The target was the DUF7693 domain-containing protein from Pseudomonas.

Target sequence: MTALLTARDVCQRLREAALGVLMFNRSETPADTGLVAVDIEGWRLLLDVEGGRLHHCEQCRCPDGREWHFNSRYGTDPVNLLSTWELAQIENLLKH

Starting nanobody, numbered sequentially along its chain: EVQLVESGGGLVQAGGSLRLSCVASGITLEDNVLAWYRQPPGNERDWVATIVDDETYYADSVKGRFTVSRDNAKNTLYLQMNSLEPEDTATYYCWDVGTRIWGQGTLVTVSS

The predicted pose of the binder on its target:
């Protein structure tokens, strides 16, 4: 069975960025309106950011090709799994 | 202006110990996420340890040998390094995650 990225995997990657375990960088890859491309040591995320607030993760792709995509009907948003502190830290990293 | 200044590096034989310090100014370490990174010669910087509040986190390669701690009264971050191995040779940096400010680094050389 091919392993897929889960919302919990994506959340864990964001947690590690918030803790400084992994470096968090805005990617040069262009993003759609309201979507910010982010690289966390090879994991590429598209984050829905407006006015410095992080709303949801639209998609994530890891270097081995596994992907996670937001499904508004049935999906758990990795951003909703973050603690208030973790969310605030990611929002702070997005400003820099 | 935020500044982080590392000290305590030097030459030590394998099996030895060193304690690194990182003195901060312009920020209060108590309220921040702080990390130690290291850069072995000719390699990229690698994460070593993180402290936030009273919680500590370690890279697998240093668990049980290194201890990160903080003295809030001195606004200083510490890394106690025990049972040092030649593979621990690197320039060690403290890192404030939120501000993305690095210190200048302190060189640790572990001889066999």
């Amino acid at each position: 069975m091919t392993a897929l990225l889960t919302a919990r995997d994506v959340c864990q990657r964001l947690r590690e960025a918030a803790l400084g375990v992994l470096m968090f960088n805005r990617s040069e890859t262009p993003a759609d309106t309201g979507l910010v491309a982010v690289d966390i040591e090879g994991w590429r995320l598209l984050l829905d950011v407006e006015g410095g607030r992080l709303h949801h993760c639209e998609q994530c792709r890891c270097p081995d090709g596994r992907e996670w995509h937001f499904n508004s009907r049935y999906g758990t948003d990795p951003v909703n799994l973050l603690s208030t502190w973790e969310l605030a830290q990611i929002e702070n990293l997005l400003k820099h | 202006e935020v500044q982080l200044v590392e000290s305590g590096g030097g030459l030590v034989q394998a099996g030895g110990s060193l304690r690194l310090s990182c003195v901060a100014s312009g920020i209060t370490l108590e309220d921040n996420v702080l990390a130690w990174y290291r850069q072995p010669p000719g390699n990229e910087r690698d994460w070593v340890a993180t402290i936030v509040d009273d919680e500590t986190y370690y890279a697998d390669s240093v668990k049980g040998r290194f201890t990160v701690s903080r003295d809030n009264a001195k606004n200083t971050l510490y890394l106690q390094m025990n049972s040092l191995e030649p593979e621990d040779t690197a320039t060690y940096y403290c890192w404030d995650v939120g501000t993305r400010i690095w210190g200048q680094g302190t060189l640790v050389t572990v001889s066999s």

Every structure and binding outcome here was a computational prediction, and none was measured.

## Mutant 1

We began in the binder's CDR3 loop, with leucine in place of Val97 and proline in place of Gly98. Val97 had rested against the target's Gly20, and the backbone of Gly98 had hydrogen-bonded to the target's Asn92.

The pair yielded a binder predicted to grip far less firmly than the starting design, our first reference. No reliable pose emerged. Proline restricts the backbone and lacks an amide hydrogen, and leucine needs more room than valine, so either could have disturbed the loop.

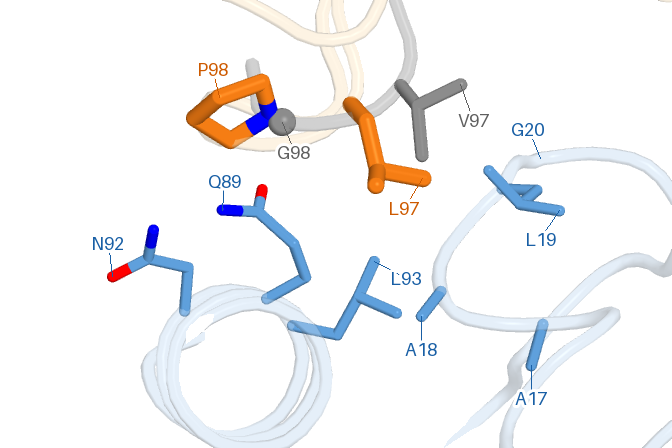
Leucine at 97 and proline at 98 near the target's Gly20 and Asn92, with old side chains gray, new ones orange and target residues blue. Only one of the repeated predictions is pictured each time, with dashes for its possible hydrogen bonds; only those that persist from model to model count as bonds in the text.

## Mutant 2

Next came isoleucine in place of Val33, a CDR1 residue touching the target's Leu19 and Trp85, and serine in place of Gly98, the partner of its Asn92.

The predicted effect on binding was neutral, so the reference stayed. Ile33 kept Trp85 but traded Leu19 for Gln89, while Ser98 only grazed Gln89, Asn92 and His96. Gains and losses may have cancelled.

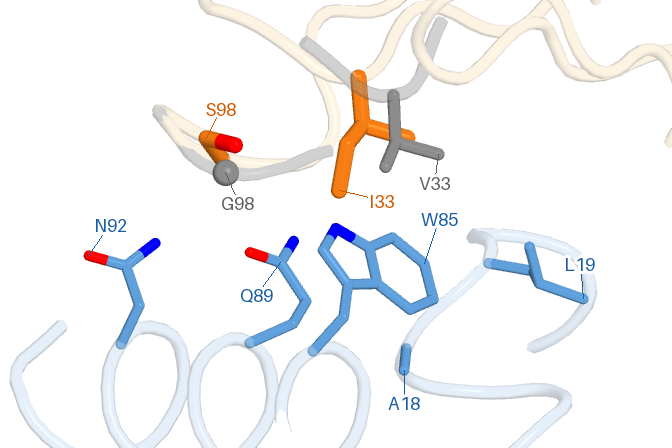
Isoleucine at 33 and serine at 98 beside the target's Leu19, Trp85, Gln89 and Asn92.

## Mutant 3

This mutant had serine in place of Val97, next to the target's Gly20, and histidine in place of Arg100. The arginine, also in CDR3, had hydrogen-bonded to the target's backbone at Phe24 and Leu93 and leaned on His96.

In the model, binding moved downward from the reference, and the binder found no dependable placement. Serine offers less nonpolar surface than valine and histidine lacks arginine's reach, but we could not separate their effects.

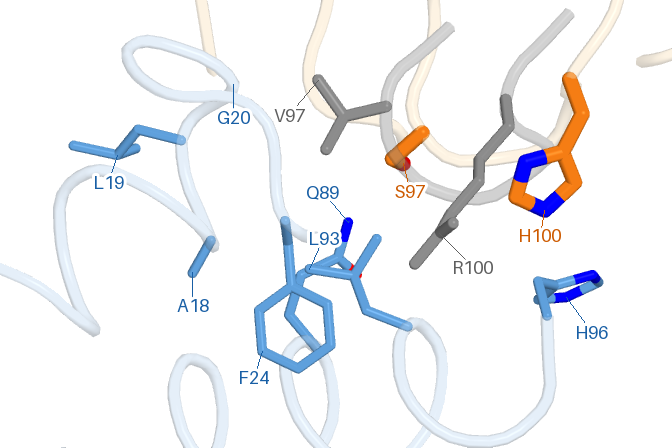
Serine at 97 and histidine at 100, laid onto the earlier pose near the target's Gly20, Phe24, Leu93 and His96.

## Mutant 4

Here we had asparagine in place of Gly98, whose backbone bonded to the target's Asn92, and threonine in place of Arg100, which reached its Phe24, Leu93 and His96.

This mutant showed a large gain in predicted affinity and became the reference. Asn98 kept the backbone bond and added a hydrogen bond to the target's Gln89, while Thr100 retained only His96. The binder's Arg45 and Trp95 also settled against the target's Met23 and Gly20, respectively. An amide suits a glutamine partner because both can donate and accept hydrogen bonds, though the credit belonged to the pair.

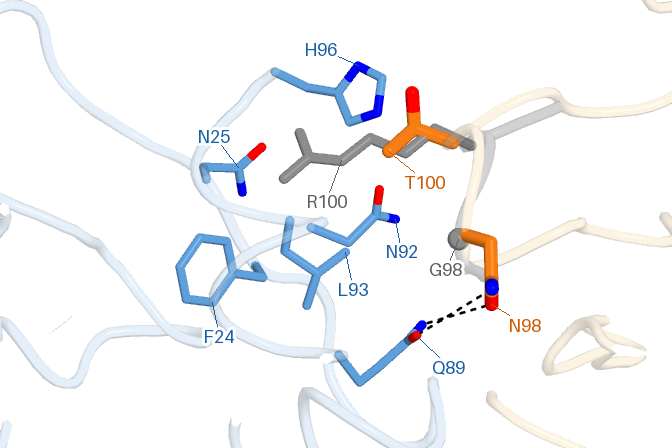
Asparagine at 98 and threonine at 100 with the target's Phe24, Gln89, Asn92, Leu93 and His96.

## Mutant 5

We then tried histidine in place of Tyr57, a CDR2 residue lying against the target's Leu19, and isoleucine in place of Thr100, which touched its His96.

The prediction put this mutant behind the reference. Both new residues kept those partners, but the binder's Arg45 left the target's Met23. A smaller, more polar ring may have covered Leu19 less well.

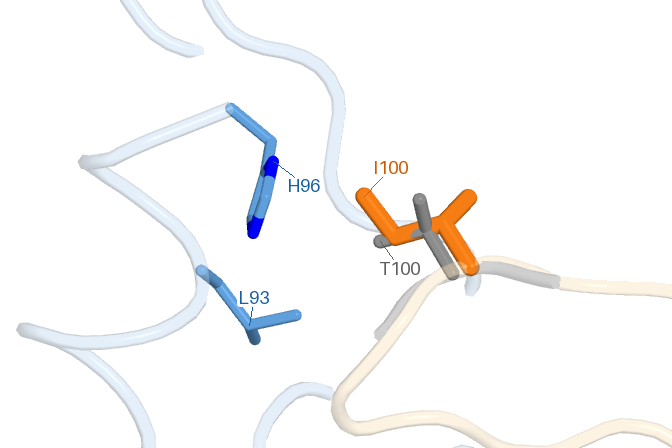
Isoleucine at 100 near the target's Leu93 and His96.

## Mutant 6

Both mutations here lay in CDR2: histidine in place of Val52, which touched the target's Trp85, and glutamate in place of Asp54, which had no steady partner.

They yielded a binder expected to grip more firmly, and it became the reference. His52 stayed against Trp85, and Glu54 made no lasting contact. The binder's Arg45 again left the target's Met23, so that contact seemed dispensable. Histidine's flat ring may have suited the tryptophan, although it was not tested alone.

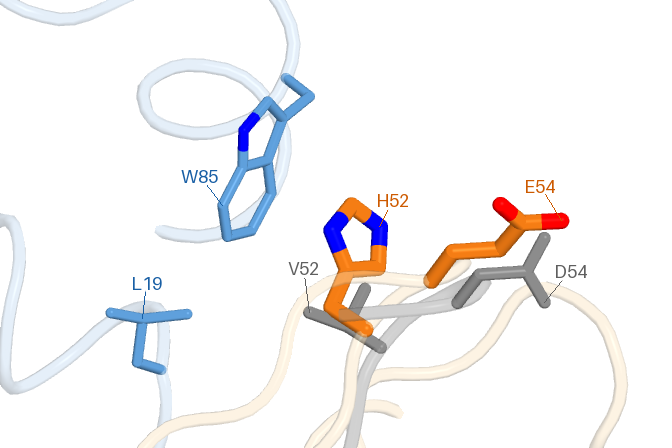
Histidine at 52 and glutamate at 54, with the target's Leu19 and Trp85.

## Mutant 7

Next were aspartate in place of Glu55, a CDR2 residue without a stable target contact, and glutamine in place of Thr100, which rested on the target's His96.

The computed effect on binding was positive, and both mutations entered the reference. Asp55 had no steady partner either, and Gln100 merely brushed the target's Leu93. The contacts did not explain the improvement.

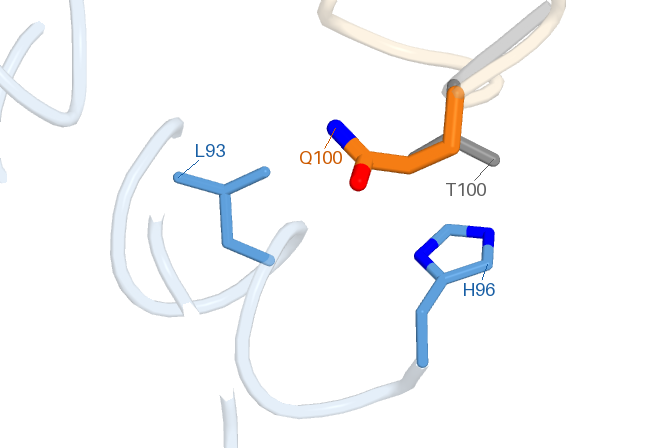
Glutamine at 100 near the target's Leu93 and His96.

## Mutant 8

In CDR1, we tried isoleucine in place of both Thr28 and Leu29, neither of which held the target.

Modelled binding moved neither up nor down appreciably, and the reference stood. Neither isoleucine engaged the target, which probably explained the indifference.

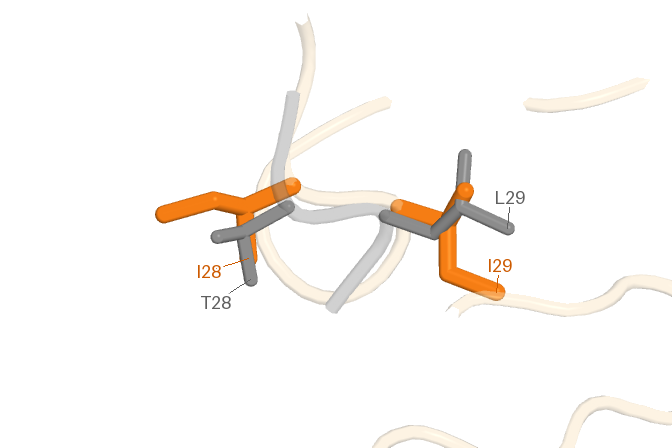
Isoleucines at 28 and 29, with no target residue close enough to draw.

## Mutant 9

This mutant carried histidine in place of Asn32 in CDR1 and asparagine in place of Thr99 in CDR3. Neither original residue had a consistent target contact.

Predicted affinity was about at parity with the reference, which we kept. His32 found no partner, and Asn99 only skimmed the target's His96, apparently too lightly to matter.

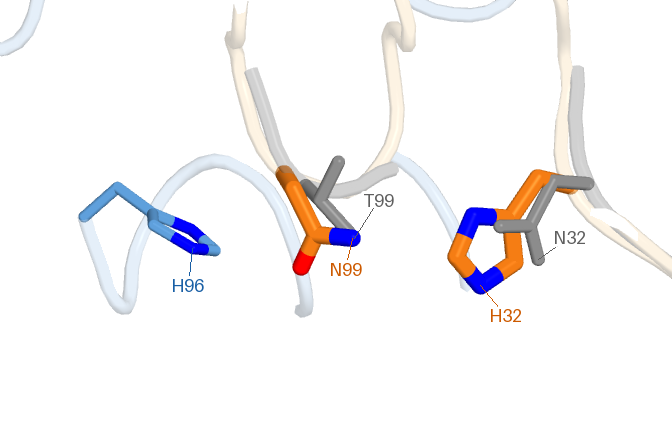
Asparagine at 99 and histidine at 32, with the target's His96.

## Mutant 10

Two mutations returned in a new pairing: isoleucine in place of Leu29 and asparagine in place of Thr99, both at sites without steady contacts.

The mutant was predicted to come out roughly level with the reference and was not adopted. Ile29 stayed clear, and Asn99 again grazed the target's His96. The binder's Trp95 lost its contact with the target's Gly20, at no evident cost.

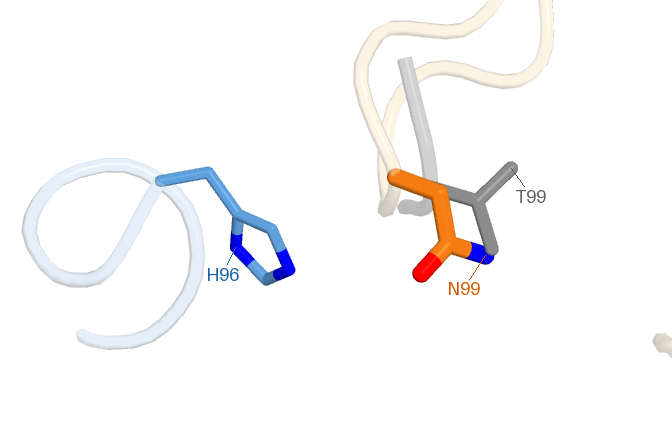
Asparagine at 99 near the target's His96.

## Mutant 11

Then came tyrosine in place of His52, beside the target's Trp85, and leucine in place of Val97, beside its Gly20.

The resulting binder was predicted to grip far less firmly than the reference. Tyr52 touched and hydrogen-bonded to Trp85, while Leu97 left Gly20 for Ala18, Gln89 and Leu93. The binder's Trp95 and Gln100 also engaged the target's Leu93. However, the binder's Thr50 stopped packing against the target's Leu19, and Asn98 exchanged its bonds to Gln89 and Asn92 for a different bond to Asn92. The larger side chains probably shifted the interface, and the new contacts did not compensate.

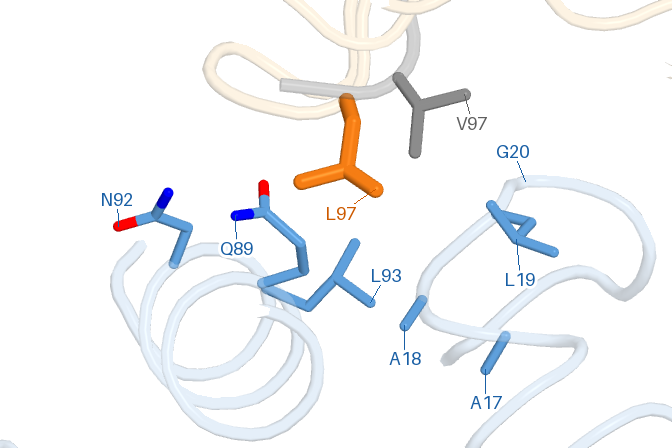
Leucine at 97 among the target's Ala18, Gly20, Gln89 and Leu93.

## Mutant 12

Back in CDR1, we had histidine in place of Asn32 and methionine in place of Leu34, neither a regular contact.

The expected effect on binding was neutral, leaving the reference unchanged. Neither new residue engaged the target. The binder's Gln100 gained a hydrogen bond to the backbone of the target's Phe24, without apparent benefit.

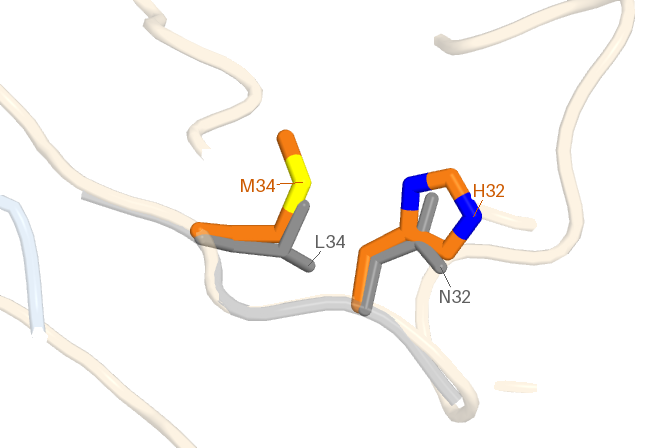
Histidine at 32 and methionine at 34, with no target residue near enough to show.

## Mutant 13

This CDR2 mutant had methionine in place of Thr50 and isoleucine in place of His52. Thr50 had nestled against the target's Leu19 and hydrogen-bonded to its backbone, and His52 had touched Trp85.

Predicted binding fell far below the reference, with no trustworthy pose. Methionine is longer than threonine and has no hydroxyl, so it plausibly broke that bond, though losing the ring at 52 may also have contributed.

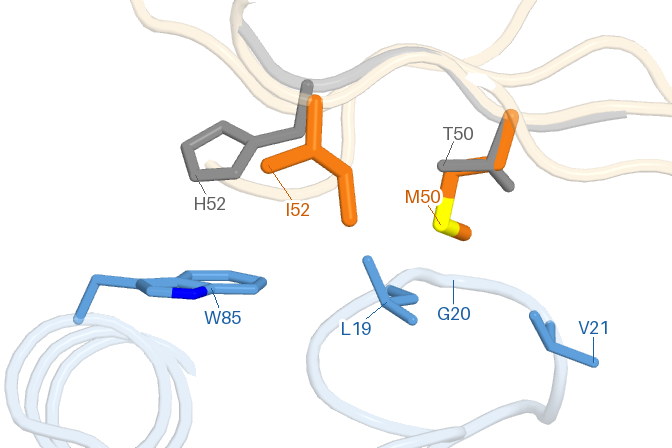
Methionine at 50 and isoleucine at 52, laid onto the earlier pose near the target's Leu19 and Trp85.

## Mutant 14

We next saw valine in place of Leu29, which had no lasting contact, and leucine in place of His52, the neighbor of the target's Trp85.

This mutant showed a loss of predicted affinity against the reference. Val29 stayed clear, Leu52 still touched Trp85, and the binder's Asn98 added a backbone bond to the target's His96. Position 52 was the likelier cause, suggesting that nonpolar contact alone could not replace histidine.

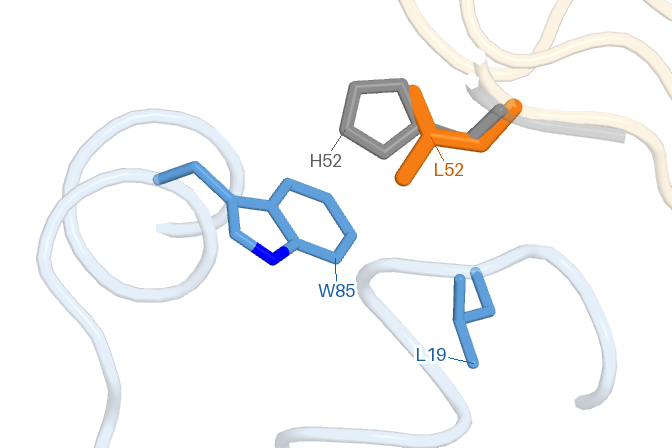
Leucine at 52 beside the target's Leu19 and Trp85.

## Mutant 15

Here the mutations were serine in place of Tyr57, which covered the target's Leu19, and leucine in place of Asn98, which bonded to its Gln89 and Asn92.

The model placed this mutant far behind the reference, and in a different pose. Ser57 held nothing steadily, while Leu98 met another patch of the target: Arg44, Leu45, Leu46, Gln59 and Cys60. Removing both a ring and an amide may have left too little to hold the original site.

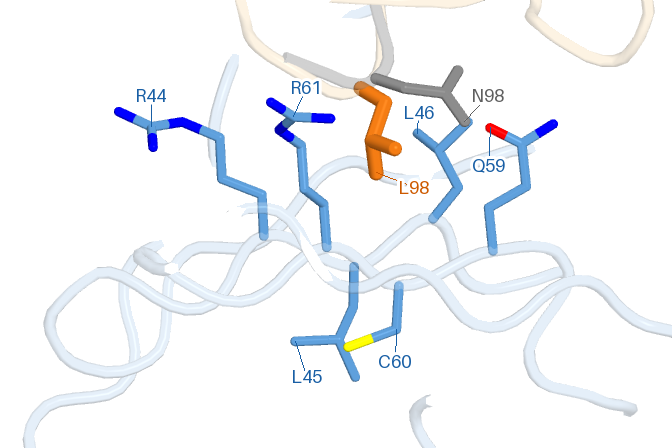
Leucine at 98 near the target's Arg44, Leu45, Leu46, Gln59 and Cys60, with the old binder laid onto the new pose.

## Mutant 16

This pairing was histidine in place of Asn32, which lacked a steady partner, and asparagine in place of His52, which lay against the target's Trp85.

It yielded a binder computed to grip less firmly than the reference. His32 stayed unengaged, and Asn52 lost Trp85 and just brushed Leu19, although the binder's Gln100 bonded to the target's Phe24 backbone. Since His32 had appeared in two neutral mutants, the missing ring at 52 was the likely cause.

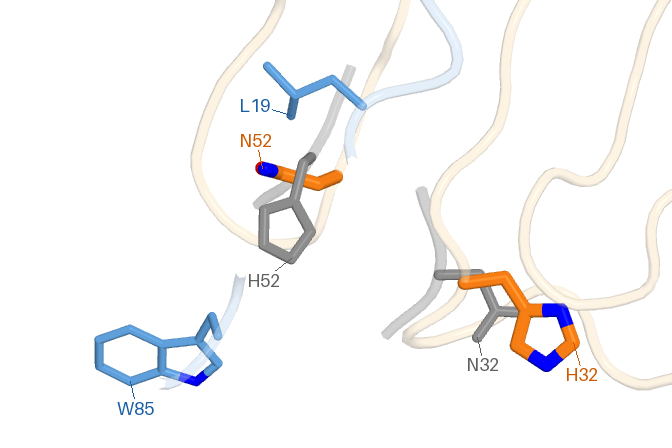
Asparagine at 52 and histidine at 32, with the target's Leu19 and Trp85.

## Mutant 17

In CDR3, we tried alanine in place of Val97, against the target's Gly20, and tyrosine in place of Asn98, the partner of its Gln89 and Asn92.

The predicted effect on binding was strongly negative, and no convincing pose formed. Alanine may have left a gap, while tyrosine put a bulky ring where a compact amide had fitted.

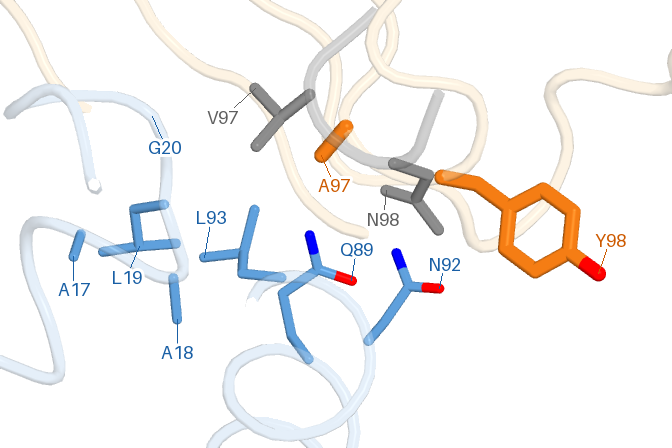
Alanine at 97 and tyrosine at 98 near the target's Gly20, Gln89 and Asn92.

## Mutant 18

Next came phenylalanine in place of Tyr57, on the target's Leu19, and threonine in place of Val97, on its Gly20.

Modelled binding dropped far below the reference. Both residues kept their partners, and the binder's Gln100 bonded to the target's Phe24 backbone, so the contacts did not account for the drop. Threonine resembles valine in shape, but its hydroxyl may have been costly to bury. Tyrosine's lost hydroxyl could also have mattered.

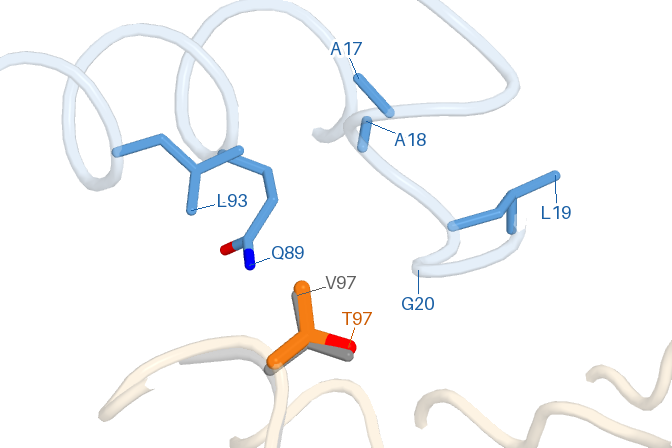
Threonine at 97 near the target's Ala18, Leu19 and Gly20.

## Mutant 19

This mutant had asparagine in place of Tyr57, which rested on the target's Leu19, and glycine in place of Asn98, which bonded to its Gln89 and Asn92.

It showed a large loss of predicted affinity against the reference. Asn57 scarcely reached Leu19, and Gly98 made only a backbone bond to the target's His96. The binder's Val33 and Val97 picked up the target's Gln89 and Leu19, respectively, which apparently could not make up for the missing ring and amide.

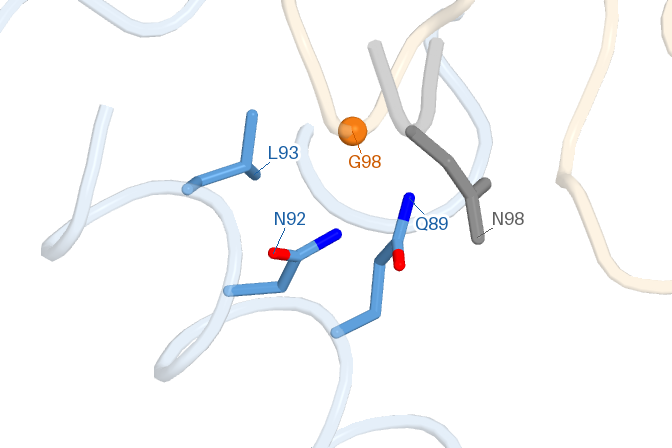
Glycine at 98 near the target's Gln89, Asn92 and Leu93.

## The design and its target

The best design was mutant 7, predicted to bind far better than the start. It carried His52, Glu54, Asp55, Asn98 and Gln100.

Final sequence: EVQLVESGGGLVQAGGSLRLSCVASGITLEDNVLAWYRQPPGNERDWVATIHDEDTYYADSVKGRFTVSRDNAKNTLYLQMNSLEPEDTATYYCWDVNTQIWGQGTLVTVSS

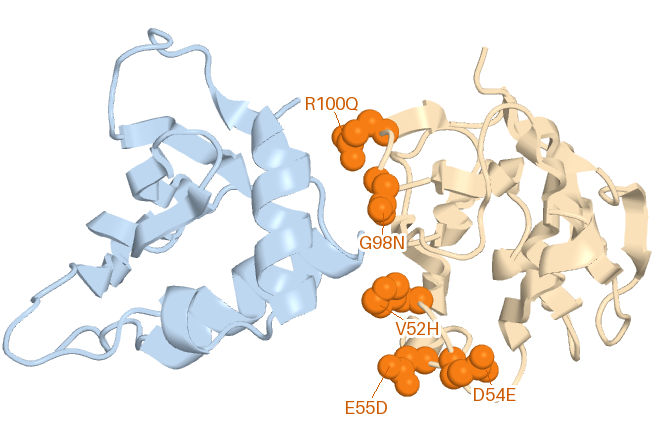
The final complex, with the target pale blue, the binder pale orange and side chains that differ from the start as orange spheres.

The predictions favored a binder that held the target's Leu19 to Met23 stretch together with the helix bearing Trp85, Gln89 and Asn92. In the binder's framework, which was never varied, Tyr37 hydrogen-bonded to the backbone of Gly20 and Val21, Trp47 covered Val21, and Tyr37 and Trp102 met Met23. The binder's Trp95 touched Gly20 and Met23, and its Val33 bridged Leu19 and Trp85.

In CDR2, the favored residues were a small hydroxyl-bearing threonine at 50 for the target's Leu19 backbone, histidine's compact ring at 52 against Trp85, and tyrosine at 57 over Leu19. In CDR3, they were a snug, nonpolar valine at 97 against the target's Gly20 and an asparagine at 98 for Gln89 and Asn92. Neutral polar residues did well at 100, while the changes tried at 28, 29, 32, 34 and 99 seemed to matter little.

The predictions argued against changing the size or polarity of Val97, replacing Tyr57, Thr50 or His52, and putting proline or a bulky side chain at 98. Because mutations always came in pairs, each of these preferences remained an inference.